# Mutating a nanobody against bacterial ribosomal protein uS9

The target was uS9, a protein of the bacterial small ribosomal subunit. Its binding site spanned two helical stretches and adjoining loops, mixing exposed hydrophobic side chains with charged, mostly acidic ones.

Target sequence: MADNQYYGTGRRKNSTARVFLRPGSGNIKINNRELNEYFGRETAQMVVRQPLELVEMTEKFDMYITVSGGGTTGQAGAIRHGITRALMQYDEALRGPLRKEGYVTRDARQVERKKIGLHKARKRPQFSKR

Starting binder, a 122-residue nanobody: QVQLVESGGGSAQPGGSLRLSCAVSGSIDIILSAGWFRQAPGKQRELVARIKKYSGTINYADSVKGRFTISRDNGWNTVYLQSNSLKPEDSAVYYCNVRIYDSSIGGRADYWGQGTQVTVSS

A model of the two together, with the target as the first chain:
């Protein structure tokens, strides 16, 4: 059993991620592949890096990640959620900035709650059977 | 609002020492890192040293390794640069930088001091 390992699970839509942080130099492995090898899309790569970049810890840990289910967007979100939870296990003081950016919850919809215009346009469906 | 005030600059002989201080005050959410940069006339501003709060990582420019030491007090109210074995090449304006997470803008923000001159005799 590793001495300095931090663990977090993450979920987004149909995706589930398991994230292990171990002392290291910033290497990221996802399902035994490098980050840029696993996600070809740069936006997905950016999403994975966001929690560590936000708190300036990109070089402190190697990350070992397994992810399954869903598509690219869901998997990247699940991984970010898992990294965030592992970071909070490492140091609870990190919760503040991570929560403010919406990384702590698996559902990020609460960042912008109102759908201006859409609410009025959708009033009719209240009566529909569905 | 974050305010940074540098002090401790001045003149030194080659081989001498100066201790730079940066007083950090104001409305601070969460400090992420602090550092010292320098700029000589006609050159671009360069990193001298940076200390990261949560990782504990300290980075130095190659040109100052072994001679300069960055530190801070426990509360991050003051950031220091102990500058030993000074050389004429170290002459520059030295700037303190603090990077914070600022919840009012939803992101990271950098704050800079006014700069303090360090001059090492040739």
């Amino acid at each position: 059993m590793a001495d300095n390992q931090y663990y977090g699970t993450g979920r987004r839509k149909n995706s589930t991620a398991r994230v292990f942080l171990r002392p290291g130099s910033g290497n990221i492995k996802i399902n035994n592949r490098e980050l840029n090898e696993y996600f070809g899309r740069e936006t997905a790569q950016m999403v994975v890096r966001q929690p560590l970049e936000l708190v300036e810890m990109t070089e402190k840990f190697d990350m070992y990640i397994t992810v399954s289910g869903g598509g690219t967007t869901g998997q990247a979100g699940a991984i970010r959620h898992g990294i965030t939870r592992a970071l909070m296990q490492y140091d609870e003081a990190l919760r503040g900035p991570l929560r403010k950016e919406g990384y702590v919850t698996r559902d990020a919809r609460q960042v912008e709650r109102k759908k201006i215009g859409l609410h009025k346009a959708r009033k009719r469906p209240q009566f529909s059977k569905r | 609002q974050v305010q940074l005030v540098e002090s401790g600059g001045g003149s030194a002989q080659p081989g001498g020492s100066l201790r730079l201080s940066c007083a950090v005050s104001g409305s601070i959410d969460i400090i992420l890192s602090a550092g010292w940069f320098r700029q000589a006339p006609g050159k671009q501003r360069e990193l001298v040293a940076r200390i990261k709060k949560y990782s504990g990582t300290i980075n130095y420019a190659d040109s100052v390794k072994g001679r300069f030491t960055i530190s801070r007090d426990n509360g991050w109210n003051t950031v220091y640069l102990q500058s030993n074995s000074l050389k004429p090449e170290d002459s520059a304006v030295y700037y303190c930088n603090v990077r914070i997470y600022d919840s009012s803008i939803g992101g990271r923000a950098d704050y800079w001091g006014q700069g303090t001159q360090v001059t090492v005799s040739s």

All structures and binding effects here were computed, and none should be taken as an experimental finding. Residues are numbered sequentially along each chain, without an antibody numbering scheme. Each mutant was made from, and compared with, the best design so far, called the working design.

## Arg108 to Ser

Mutating Arg108 to Ser seemed to leave predicted affinity far lower. From the binder's CDR3 loop, the arginine had touched the target's Leu54, hydrogen-bonded to the Glu53 backbone and formed a salt bridge with Glu56. Serine, short and neutral, probably could not replace those contacts. The mutant had no reliable binding pose, and Arg108 stayed.

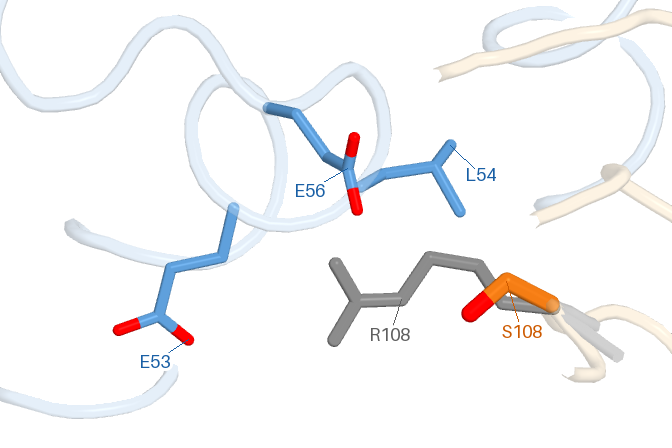
Arg108 to Ser overlaid on the earlier pose, with the old side chain gray, the new one orange, and target Glu53, Leu54 and Glu56 blue. In every panel, a dashed line is a polar contact in that particular model; the text goes by what most predictions agree on, which may be fewer bonds.

## Tyr54 to Arg

Modeling suggested that changing Tyr54 to Arg in CDR2 brought a large gain in affinity, and the mutation was kept. Arginine preserved the packing against target Met57 and Leu94, traded a backbone hydrogen bond with Tyr90 for one with Lys60, and added a salt bridge to Asp91. Binder Ser55 also shifted from target Met57 to Glu59, while binder Ser103 lost its packing on Lys100. Arginine's long stem and charged tip plausibly suited a hydrophobic patch beside an acid, though removing the tyrosine may itself have helped.

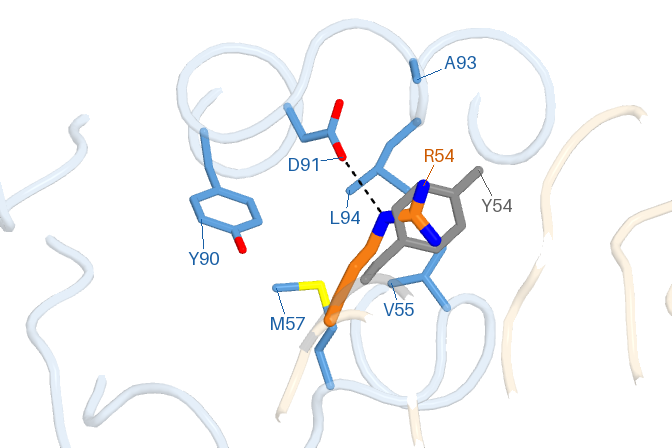
Tyr54 to Arg beside target Met57, Tyr90, Asp91 and Leu94.

## Tyr101 to Gln

Judged against the working design, the Tyr101 to Gln mutant had a far looser predicted hold. This CDR3 tyrosine had lain against target Leu54, Pro97 and Lys100 and hydrogen-bonded to Glu101. Glutamine can form hydrogen bonds too, so the broad ring was probably the greater loss. The mutant could not be placed with confidence and was dropped.

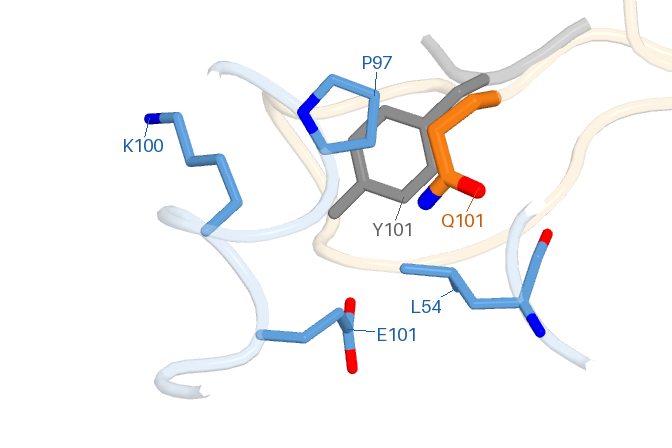
Tyr101 to Gln on the earlier pose, with target Leu54, Pro97, Lys100 and Glu101.

## Ile30 to Asp

Changing Ile30 to Asp was expected to weaken the complex greatly. In CDR1, the isoleucine had rested on target Ala93 and Pro97, a nonpolar surface that likely offered a carboxylate nothing in exchange for its surrounding water. No dependable pose emerged, and Ile30 was retained.

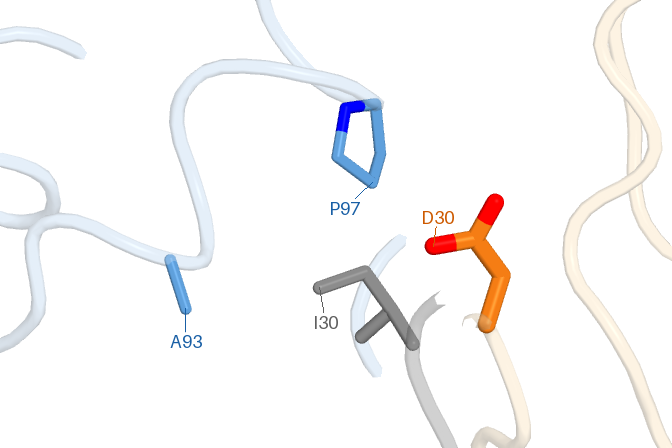
Ile30 to Asp near target Ala93 and Pro97.

## Arg54 to Ile and Thr57 to Ile

The modeled complex bearing Arg54 to Ile and Thr57 to Ile was far looser, so neither CDR2 mutation was kept. Isoleucine could reproduce neither Arg54's salt bridge to target Asp91 nor the hydroxyl of Thr57, a residue that had hydrogen-bonded to target Glu59. Either loss might have mattered, and the mutant's placement was uncertain.

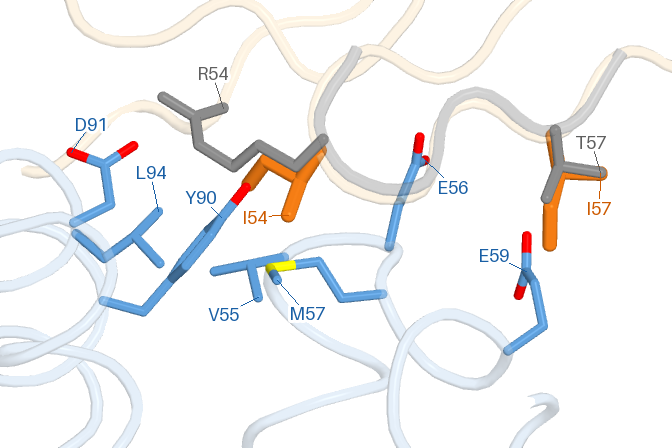
Arg54 to Ile and Thr57 to Ile on the earlier pose, with target Met57, Glu59, Asp91 and Leu94.

## Arg54 to Asp and Thr57 to Arg

Once Arg54 to Asp and Thr57 to Arg were in the sequence, predicted affinity fell sharply. Aspartate may have been repelled by target Asp91. Arginine might have complemented target Glu59, but was much larger than the threonine that had fitted there. Their separate effects were unresolved, and the mutant, lacking a trustworthy pose, was discarded.

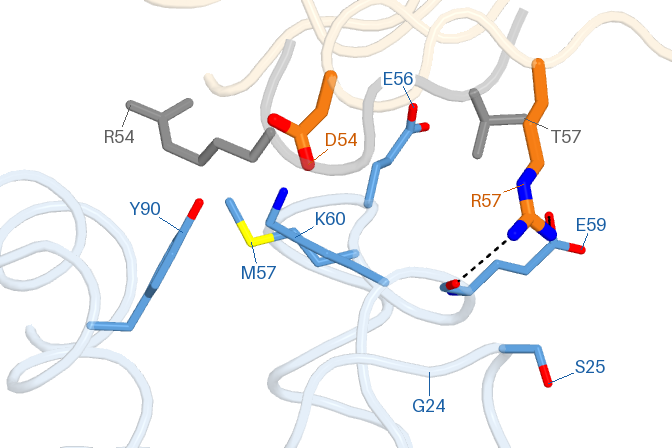
Arg54 to Asp and Thr57 to Arg near target Glu56, Met57, Glu59 and Lys60.

## Ser33 to Lys

Replacing Ser33 with Lys appeared to leave computed affinity much lower. The CDR1 serine had hydrogen-bonded to target Glu56. Lysine offered a complementary charge, but perhaps lacked room beside a glutamate already paired with binder Arg99. Its contacts could not be established, and serine stayed.

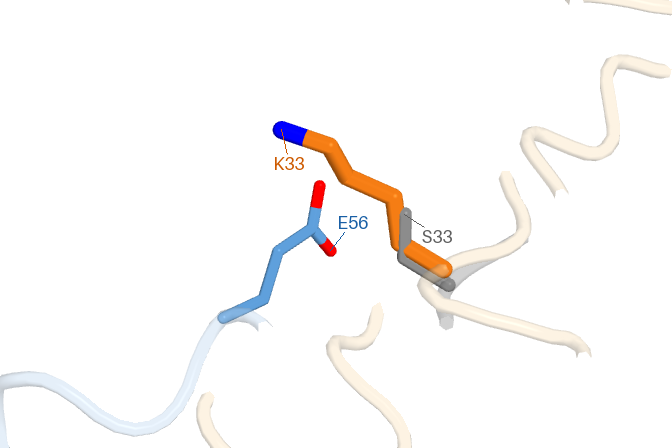
Ser33 to Lys on the earlier pose, with target Glu56.

## Leu32 to Lys

Modeling suggested that with Leu32 to Lys, the binder lost much of its affinity. This CDR1 leucine had nestled against target Val55 and Glu56. Hydrophobic fit apparently counted for more than a positive charge near the acid, although no reliable pose was available to confirm it. Leucine was kept.

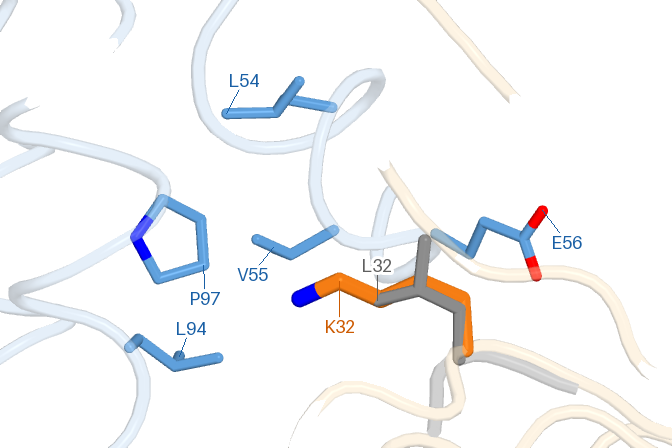
Leu32 to Lys on the earlier pose, with target Leu54, Val55 and Glu56.

## Arg54 to Phe

Compared with the working design, the Arg54 to Phe mutant had about the same predicted hold. Phenylalanine gave up the salt bridge to target Asp91, but covered Met57, Ala93 and Leu94 and restored the backbone hydrogen bond to Tyr90. Binder Ser55 moved from target Glu59 back to Met57 and Lys60, and binder Ser103 regained Lys100.

The salt bridge therefore looked dispensable. The contacts did not clearly explain why phenylalanine matched arginine when the similar tyrosine had not. Arg54 stayed.

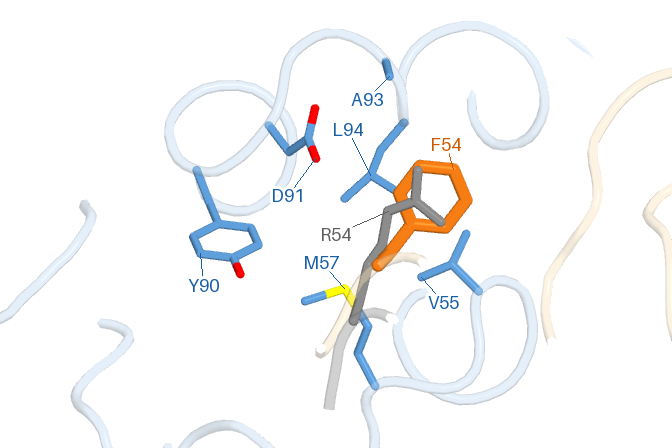
Arg54 to Phe beside target Met57, Tyr90, Asp91, Ala93 and Leu94.

## Ser55 to Ala

Changing Ser55 to Ala was expected to strengthen the complex, and it joined the working design. This CDR2 position still leaned on target Glu59 but lost its hydrogen bond to it. The contacts alone did not explain the gain; possibly that bond had not repaid the cost of stripping water from the hydroxyl.

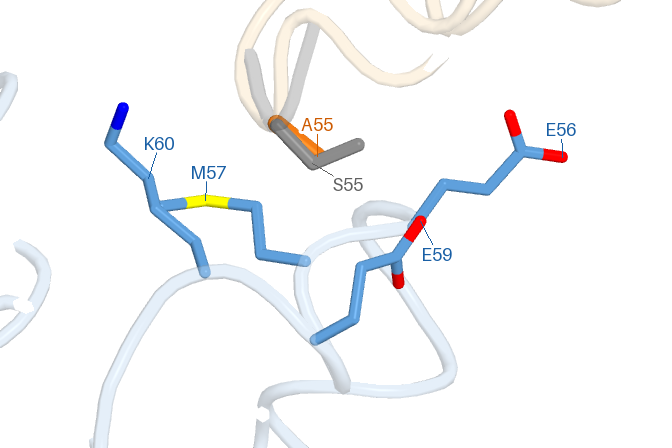
Ser55 to Ala near target Met57, Glu59 and Lys60.

## Ile30 to Leu and Leu32 to Trp

With Ile30 to Leu and Leu32 to Trp, the predicted complex was far looser. Ile30 had touched target Ala93, Leu94 and Pro97, while Leu32 met Val55 and Glu56. Both replacements were hydrophobic, suggesting a problem of shape or bulk at one or both positions. The mutant found no convincing pose and was set aside.

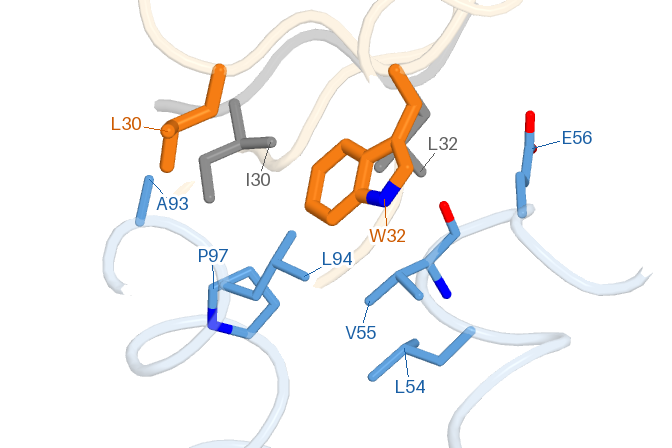
Ile30 to Leu and Leu32 to Trp near target Val55, Glu56, Ala93, Leu94 and Pro97.

## Thr57 to Tyr and Tyr101 to Lys

Once Thr57 to Tyr and Tyr101 to Lys were introduced, computed affinity dropped steeply. One put a large ring where threonine had met target Glu59. The other removed the ring spanning target Leu54, Pro97, Lys100 and Glu101. Either could have spoiled the fit, which was too uncertain to inspect, and neither was kept.

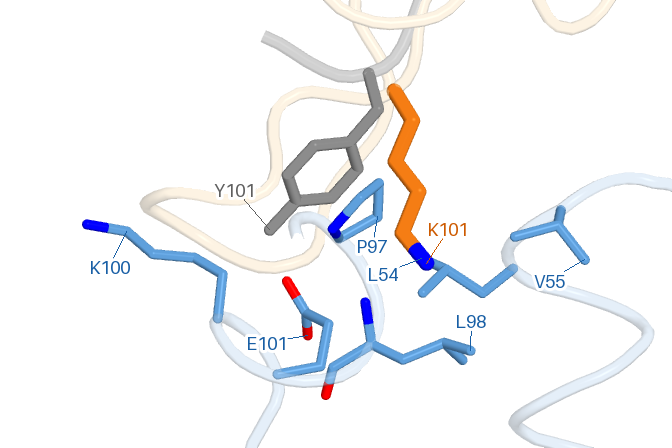
Tyr101 to Lys on the earlier pose, with target Leu54, Pro97, Lys100 and Glu101.

## Ser33 to Arg and Arg54 to Ile

Together, Ser33 to Arg and Arg54 to Ile seemed to leave predicted affinity far lower. Arginine may have crowded target Glu56, while branched isoleucine may have reached target Met57 and Leu94 poorly. Neither was tested alone, and the pair, with no clear binding mode, was dropped.

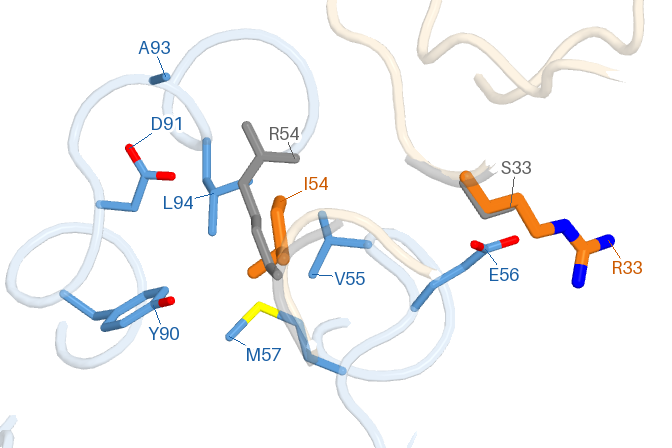
Ser33 to Arg and Arg54 to Ile on the earlier pose, with target Glu56, Met57, Asp91 and Leu94.

## Ser33 to Gly and Tyr101 to Asp

Modeling indicated a large loss of affinity upon Ser33 to Gly and Tyr101 to Asp. Glycine had no hydroxyl to offer target Glu56, and aspartate replaced an aromatic surface with negative charge near target Glu101. Both were plausible causes. The pose was unreliable, and the working design stood.

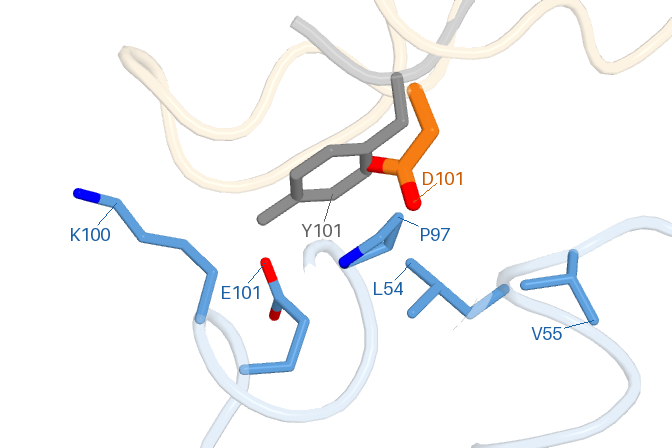
Tyr101 to Asp on the earlier pose, with target Leu54, Pro97, Lys100 and Glu101.

## Ala55 to Arg and Ser103 to Asp

Against the working design, the mutant with Ala55 to Arg and Ser103 to Asp had a much looser modeled grip. Ala55 had sat against target Glu59, and Ser103 in CDR3 had only grazed target Lys100. Both new charges looked complementary, so size or the cost of burying charge may have prevailed. The mutant could not be reliably positioned and was rejected.

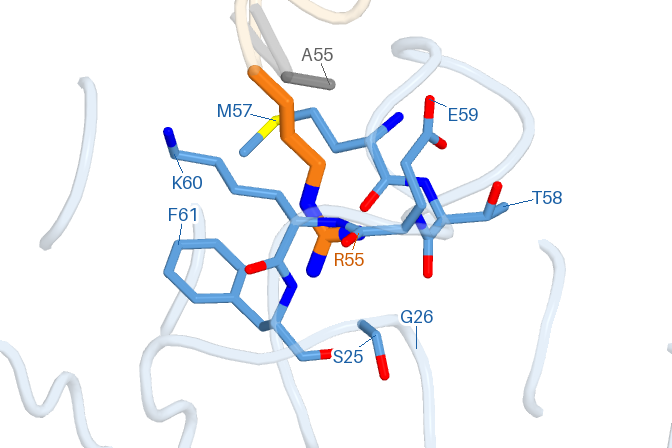
Ala55 to Arg on the earlier pose, with target Met57, Glu59 and Lys60.

## Leu32 to Phe and Gly106 to Tyr

Combining Leu32 to Phe with Gly106 to Tyr was expected to weaken the complex greatly, and neither was carried forward. Phenylalanine still met target Val55 and Glu56, and the CDR3 tyrosine pressed against target Lys100, which glycine had merely brushed. These contacts did not account for the loss. Crowding at position 32 or strain from replacing a flexible glycine might have contributed.

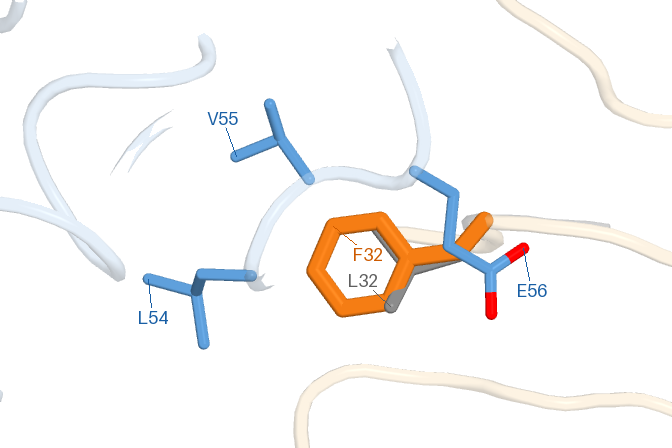
Leu32 to Phe beside target Leu54, Val55 and Glu56.

## Ile30 to Val and Ser103 to Tyr

The complex bearing Ile30 to Val and Ser103 to Tyr was predicted to be tighter, and both were kept. The smaller valine held on to target Pro97 but let go of Ala93 and Leu94. Tyrosine exchanged serine's glancing contact with target Lys100 for packing on Gly96 and Pro97. Glycine leaves a helix surface open, which may have suited a flat ring, but neither mutation could be credited alone.

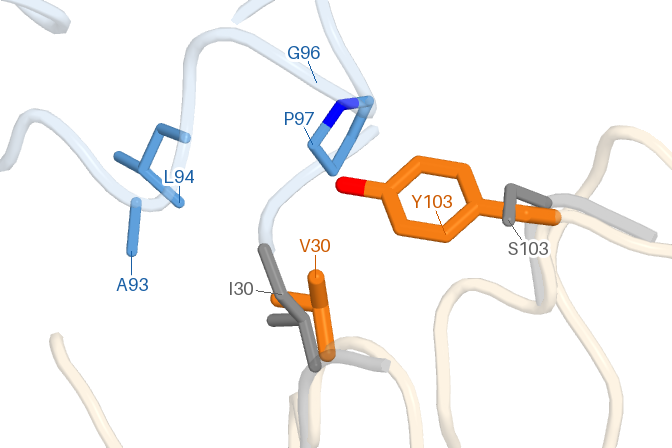
Ile30 to Val and Ser103 to Tyr near target Ala93, Leu94, Gly96 and Pro97.

## What uS9 wants from a binder

The best design carried Ile30 to Val, Tyr54 to Arg, Ser55 to Ala and Ser103 to Tyr, and was predicted to bind far better than the starting nanobody, with a confidently modeled interface.

Final sequence: QVQLVESGGGSAQPGGSLRLSCAVSGSIDVILSAGWFRQAPGKQRELVARIKKRAGTINYADSVKGRFTISRDNGWNTVYLQSNSLKPEDSAVYYCNVRIYDYSIGGRADYWGQGTQVTVSS

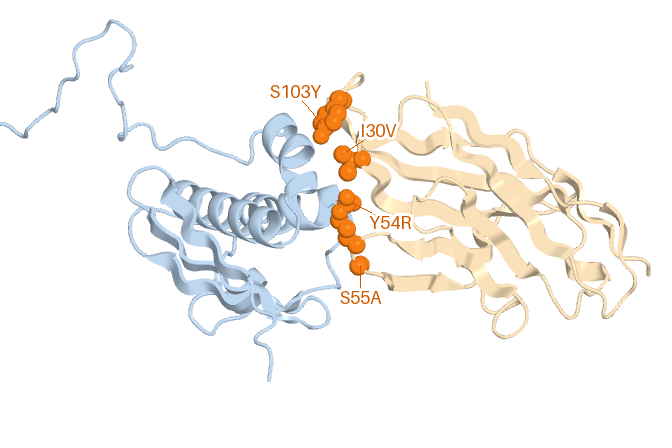
The final complex, with the target pale blue, the binder pale orange and the mutated side chains as orange spheres.

Around the target's acids, the predictions favored keeping the existing polar network. Binder Ser33, Arg50 and Arg99 engaged target Glu56, binder Lys52 and Thr57 engaged Glu59, and binder Arg108 reached Leu54 and the Glu53 backbone. At binder position 55, beside Glu59, alanine was preferred to serine.

On the nonpolar surfaces, they favored closely fitted side chains: binder Leu32 on target Val55, arginine or phenylalanine at binder position 54 across Met57 and Leu94, and the ring of binder Tyr101 over Leu54 and Pro97. The binder's Val30 and Tyr103, favored as a pair, added to the packing around Pro97.

The predictions argued against trimming Arg108, lengthening Ser33, or replacing the packing residues at binder positions 30, 32 and 101 with charged or strongly polar ones. A nearby opposite charge on the target was not enough to justify a mutation; the side chain apparently had to fit as well.